Nanobody design against a Bacillus cereus group exonuclease domain protein

This site puts a cluster of carboxylates beside exposed hydrophobic side chains, with a short helix along one edge. Covering such a surface displaces water from charged groups, so a binder has to pay for that loss while fitting the nonpolar ground nearby. The target is an exonuclease domain-containing protein from the Bacillus cereus group, possibly just one domain of it, and the binder is a nanobody. All structures and binding outcomes here are computed, and none has been measured.

Target sequence: MDRDQFVLLDTETIGLTLTDQIIEISVIDLNGNILLNSLVKPTINIPAEAASIHGITNAMVHDAPSWKAIYKELREVTVGKTLLIYNDEYDIGMIENTCIANKIEFKNLRILNPNVL

Starting nanobody: QVQLQESGGGLVQAGGSLRLSCAASGRTFIISRMGWFRQAPGKEREFVAAIKLLLGITKYVDSVKGRFTISRDNSKNTVYLEMNSLKPEDTAVYYCGATLFGVSGLSPESLYAYWGQGTQVTVSS

Predicted structure:
Amino acid sequence: MDRDQFVLLDTETIGLTLTDQIIEISVIDLNGNILLNSLVKPTINIPAEAASIHGITNAMVHDAPSWKAIYKELREVTVGKTLLIYNDEYDIGMIENTCIANKIEFKNLRILNPNVL
Amino acid sequence: QVQLQESGGGLVQAGGSLRLSCAASGRTFIISRMGWFRQAPGKEREFVAAIKLLLGITKYVDSVKGRFTISRDNSKNTVYLEMNSLKPEDTAVYYCGATLFGVSGLSPESLYAYWGQGTQVTVSS
């Protein structure tokens, strides 16, 4: 299996629900190179309860890039590649919902669940 | 696969300090977050502290804020828990855990795929 075609993704979201917006995203390749690693400014405030769980506060994201900028980078670093996502419905749903919240068209991404490798 | 090895536990007087280490080996590049949990006899395992390795974002349970500091050395694939102003109620087995890239969920403990064997911390009054 060609390792160069795969990337791994990790996110953090505002709140405790599966439909909250992404506020942190990281993408690495299978050699450990960092392709994307950023906080994301959400369109709503982060409740204190949520911040106590994940450690990301409104102050931390105040000057962070918008999802529009980050999604463009995500698309660029994933061109021609397959995202390995263990819980693909959750993570893809969070990307899609964050696109909706920011009025950005969600485009399909190539996904593979690593359990089938 | 990933292996985690804790060290640095021991016996210390109340008010004292200890530094725990957790060294990761194997496919360490897939680790997203490392953290510390503790379990006292007869109690459920509880979250203590965690750090996201790429951005250095930390979180702590309220009972240790201001006393414990989690840090990382990515070149050594190691995280540390510096424990100061220790109290008898901090007595527990401390476990290191790691989460993987591509694994998400709502429960902090359910995110941790790999665990160390634990190191005993005993704080005498």

Numbering runs sequentially along each chain and follows no antibody scheme. At the start, the binder's Arg33 (CDR1) and Lys52 (CDR2) face the acidic cluster of target Asp10, Glu12 and Glu24, while Phe101 (CDR3) lies against target Leu8, Asp10, Ser26 and Ile28. Each round makes substitutions in the template, the best design so far, and is compared with it.

For the binder carrying K52R in CDR2 with S107T and E109V in CDR3, predicted association is favored over the starting design. Lys52 forms salt bridges with target Asp10, Glu12 and Glu24. Arg52 gives up Asp10 but adds a hydrogen bond to the backbone of target His54 and contact with Ile56, plausibly because its broad guanidinium group can span acids and backbone. Thr107 hydrogen-bonds to the backbone of target Ser52 and Ile53, where Ser107 has no lasting contact. Position 109 stays off the target. The credit cannot be divided, and all three substitutions enter the template.

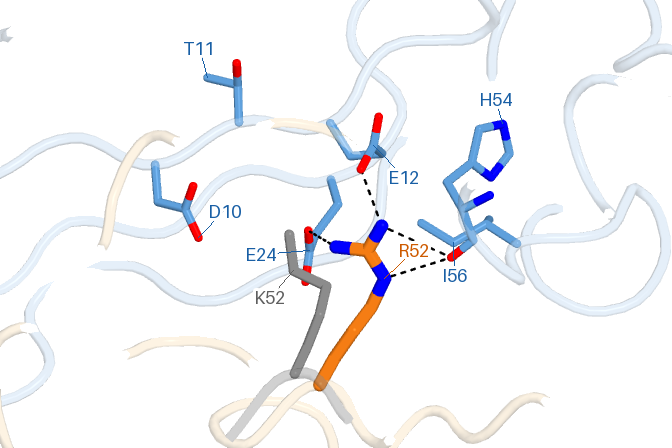
K52R with target Asp10, Glu12, Glu24, His54 and Ile56, showing the old side chain in gray, the new in orange and the target's residues in blue. These views use one predicted model apiece and draw its polar contacts as dashes; the discussion ignores those that don't recur across predictions.

S104N in CDR3 gives essentially no change in predicted binding. Ser104 hydrogen-bonds to target Glu12. The longer Asn104 keeps that bond, adds bonds to Thr13 and Tyr90, and touches Leu16, while binder Phe29 loses target Leu30. The added polar contacts may only repay the cost of shedding water. Serine stays.

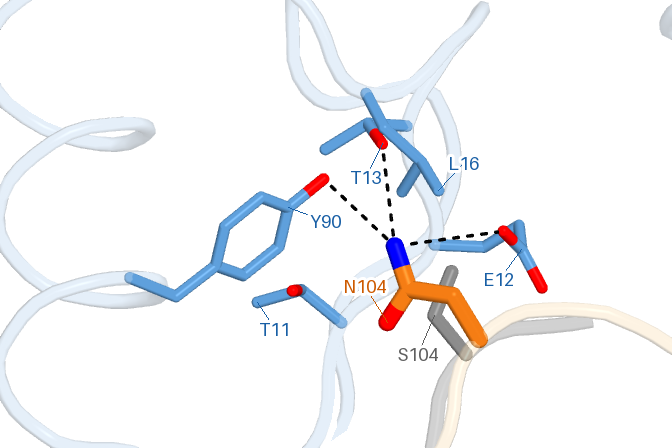
S104N with target Glu12, Thr13, Leu16 and Tyr90.

The variant with R33G and R52K is predicted to be a much weaker binder than the template. In the template, Arg33 pairs with target Asp10, Glu12 and Glu24. Gly33 offers them nothing, and Lys52 pairs only with Asp10, losing the arginine's other contacts. Covering the acids with so little counter-charge is the likely cost, though neither substitution is tested alone.

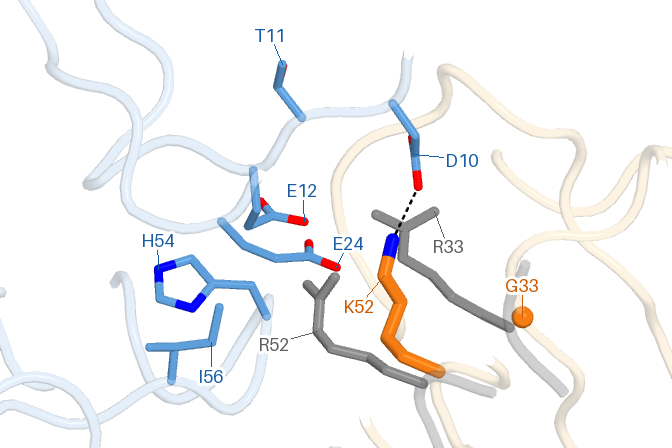
R52K and R33G with target Asp10, Glu12, Glu24 and His54.

With G102F and G105A in CDR3, the modelled complex seems far more loosely bound. The template's glycines make backbone hydrogen bonds, Gly102 to target Asp10 and Gly105 to Glu12. The variant cannot be placed reliably, so its contacts are unknown. Side chains here may crowd the target or disfavor the loop's shape.

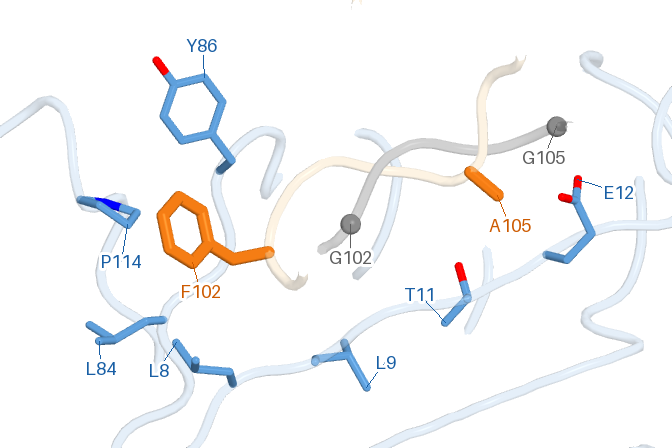
G102F and G105A with target Leu8, Leu9, Glu12 and Tyr86.

For the binder carrying P108T, predicted association is disfavored relative to the template. Pro108 rests against Ile53 in the target's helix. Thr108 makes no lasting contact, and its neighbor Thr107 loses the bond to the backbone of target Ser52. Proline probably supplies both a nonpolar surface and the stiffness that positions this stretch of CDR3.

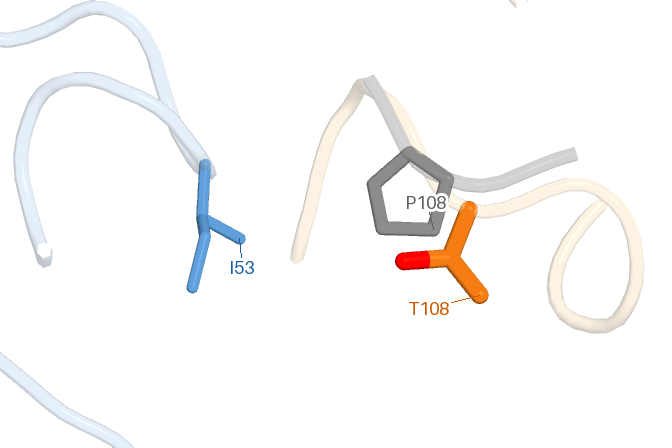
P108T with target Ile53.

I30A in CDR1 gives a better binder in the prediction. Neither isoleucine nor alanine holds a contact with the target. Elsewhere, binder Phe101 gains target Ser26 and binder Ser32 loses its hydrogen bond to Asp10, shifts that do not clearly explain the gain. Ala30 joins the template.

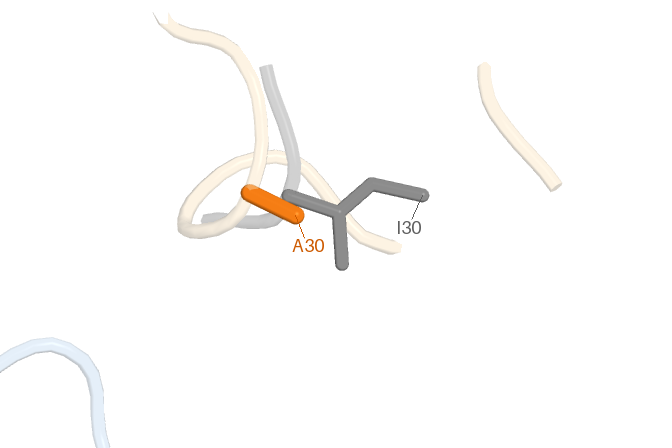
I30A, with no target residue near enough to draw.

The V103G variant is about equal to the template in predicted binding. Val103 in CDR3 only grazes target Asp10, and Gly103 grazes Asp10 and Thr11, so the valine side chain appears to contribute little. The template is unchanged.

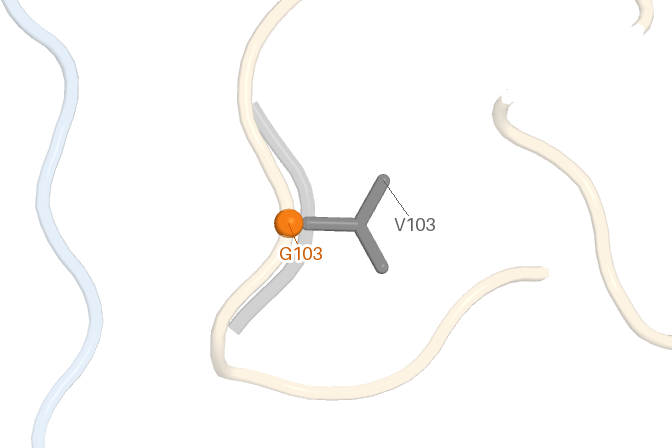
V103G, with no target residue near enough to draw.

With R52L, F101E and G102S, the modelled complex seems much more loosely bound. No dependable pose emerges. Leucine cannot replace the salt bridges of Arg52, glutamate puts a negative charge where Phe101 meets target Leu8, Ile28 and the acidic Asp10, and serine adds bulk at Gly102. Any of these could be responsible.

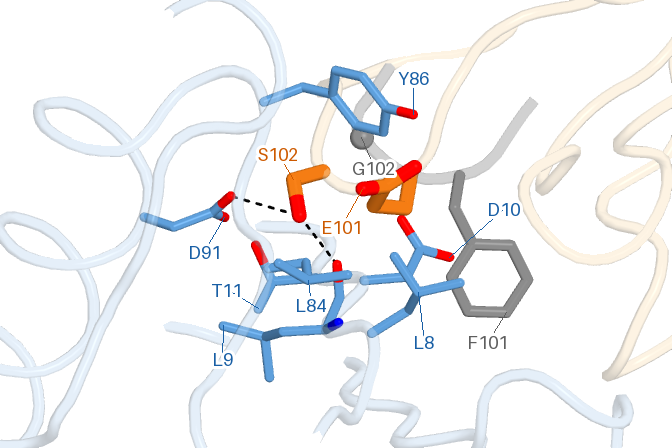
F101E and G102S with target Leu8, Leu9, Asp10 and Tyr86.

For the binder carrying both V103G and S104N, predicted association is strongly disfavored. Gly103 still only brushes target Asp10, but Asn104 now bonds to Asp10 and Thr11 and touches Tyr90, leaving behind serine's partner Glu12. Each substitution is neutral alone, S104N on an earlier template. Together they may let the loop settle differently, so neutral changes cannot be assumed to combine safely.

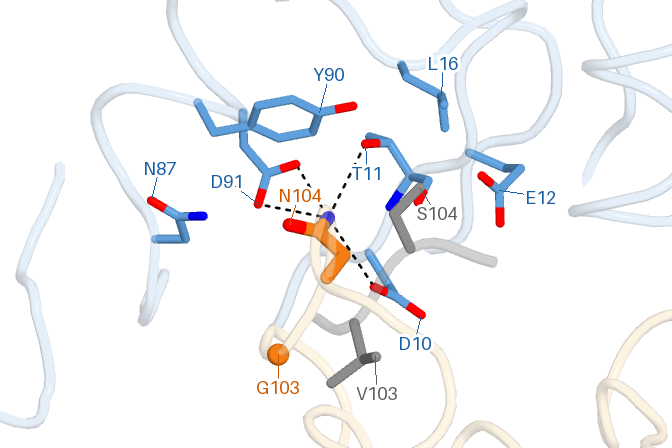
S104N and V103G with target Asp10, Thr11, Glu12 and Tyr90.

K59L in CDR2, together with S104N and L106I, gives a worse predicted binder. Position 59 shifts from target Ser52 and Gly55 to Ile53 and His54, and Asn104 touches Tyr90 with no bond to Glu12. Leu106 contacts target His54 and shares a backbone hydrogen bond with Ile53. Ile106 loses both, instead touching Leu16 and Ile53 and bonding through its backbone to Glu12. Binder Gly105 and Thr107 also lose bonds, which suggests a displaced CDR3 without identifying the substitution responsible.

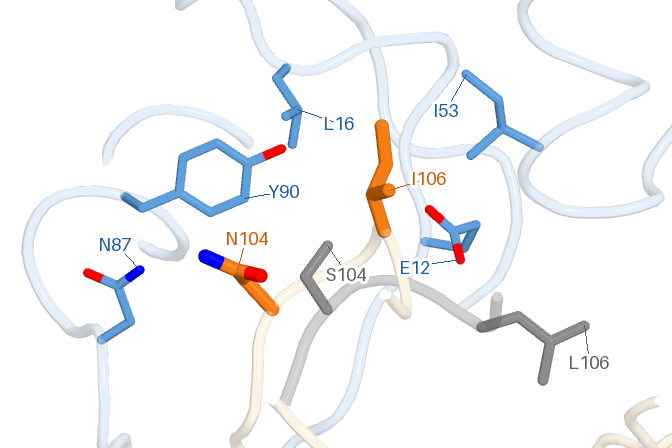
L106I and S104N with target Glu12, Leu16, Ile53 and Tyr90, the old binder laid onto the new pose.

The variant with S104N and P108T is predicted to be a weaker binder than the template. Asn104 exchanges serine's hydrogen bond to target Glu12 for bonds to Thr13 and Tyr90, while Thr108 keeps only a glancing contact with Ile53. The result resembles P108T alone, so losing proline is the likelier cause.

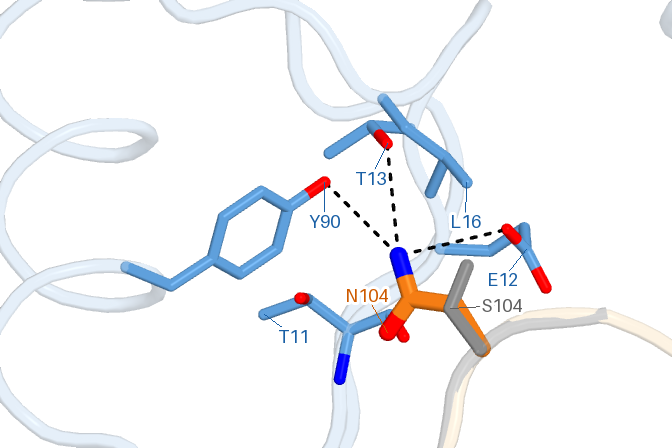
S104N with target Glu12, Thr13, Leu16 and Tyr90.

With T99K and S104N in CDR3, the modelled complex seems far more loosely bound. Thr99 has no lasting contact, whereas Lys99 forms a salt bridge with target Asp10. However, Asn104 touches only Tyr90, and binder Leu106 and Thr107 lose backbone bonds to the target's helix at Ser52 and Ile53. An extra charge pair apparently does not make up for loosening that edge.

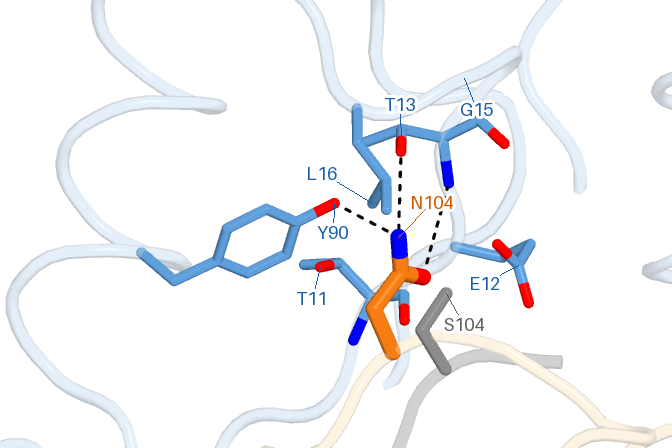
S104N with target Glu12, Leu16 and Tyr90.

For the binder carrying L55F in CDR2 and F101N in CDR3, predicted association is disfavored. Phe55 keeps leucine's partners, target Glu24, Asn37, Ser38 and Leu39. Asn101 bonds to the backbone of target Leu9 and Tyr86 but abandons Leu8, Ser26 and Ile28, and binder Arg52 loses its hold on His54 and Ile56. Lost hydrophobic cover at 101 is a plausible cause, although L55F may contribute.

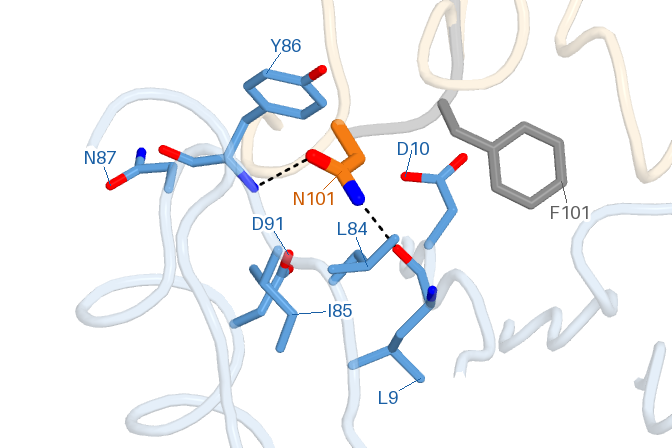
F101N with target Leu9, Asp10 and Tyr86.

V103G with L111I, both in CDR3, gives a better predicted binder. Gly103 skims target Asp10 and Thr11, much as valine skims Asp10, and neither residue at 111 holds a target contact. Since V103G alone is neutral, the gain points to L111I or to the pairing, but the contacts do not explain it. Both enter the template.

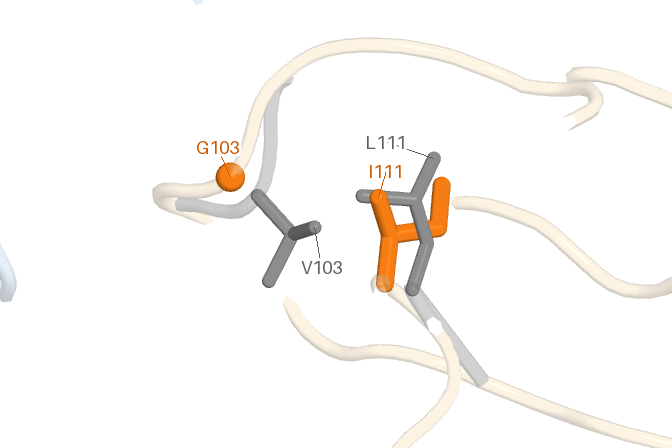
V103G and L111I, with no target residue near enough to draw.

The variant with L55T and G105N is predicted to bind much more weakly than the template. It has no trustworthy pose. Threonine is smaller and more polar than Leu55, which covers target Asn37 through Leu39, and asparagine adds a side chain where the Gly105 backbone meets target Glu12. Both replacements of Gly105 accompany a large loss, though neither is made alone.

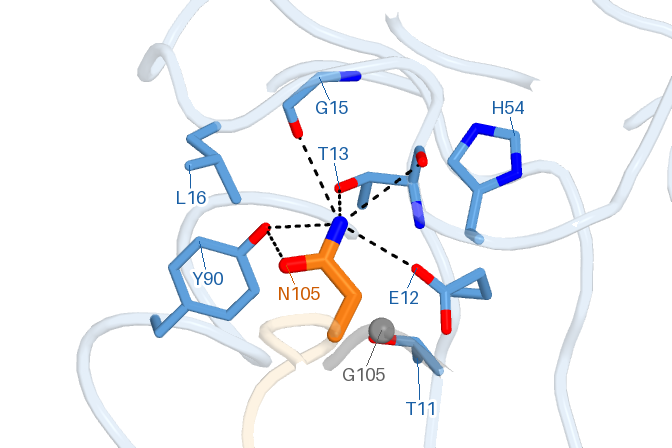
G105N with target Glu12, Leu16, His54 and Tyr90.

With L106P, the modelled complex seems far more loosely bound. Pro106 touches only target Leu16, losing leucine's contact with His54 and its backbone bond to Ile53. Binder Arg52, Leu55 and Ile57 also shed contacts. Proline has no amide hydrogen and restricts the backbone, so it probably breaks the pairing with the helix, which is also lost in the Ile106 variant.

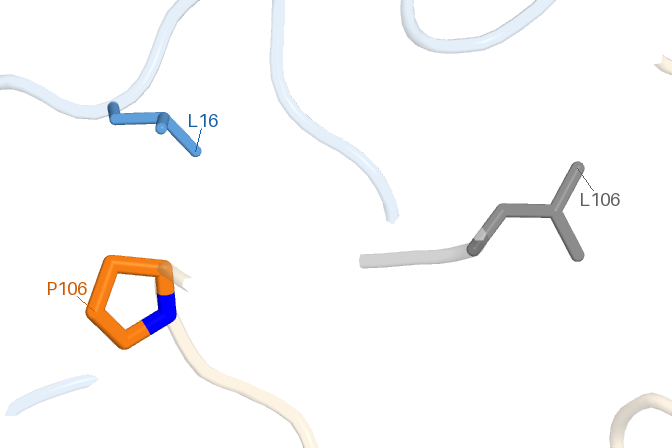
L106P with target Leu16, the old binder laid onto the new pose.

The best design overall carries I30A, K52R, V103G, S107T, E109V and L111I. It is predicted to bind far better than the starting nanobody, with a confidently modelled interface.

Final nanobody: QVQLQESGGGLVQAGGSLRLSCAASGRTFAISRMGWFRQAPGKEREFVAAIRLLLGITKYVDSVKGRFTISRDNSKNTVYLEMNSLKPEDTAVYYCGATLFGGSGLTPVSIYAYWGQGTQVTVSS

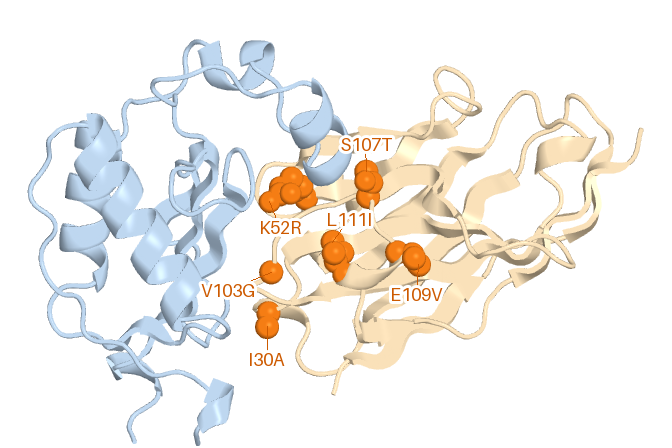
The whole final complex, with the target in pale blue, the binder in pale orange and the side chains that differ from the start as orange spheres.

The predictions favor a binder that answers the target's acids with positive charge and hydrogen bonds. That means arginine at binder position 52 against Glu12 and Glu24, glycines at 102 and 105 presenting backbone to Asp10 and Glu12, and a small hydroxyl at 104. Arg33 is prudent to keep, although it has no steady contact in the final model. The nonpolar surface appears to suit an aromatic ring at 101 over target Leu8 and Ile28, and aliphatic side chains at 54, 55 and 57 against Ile34, Leu39 and Met60. The helix around target Ile53 is best served by binder Leu106, Thr107 and Pro108. The predictions argue against stripping positive charge, making 101 polar or acidic, enlarging the glycines, putting proline at 106 or removing it from 108, and adding polar contacts at the expense of the backbone bonds to the helix.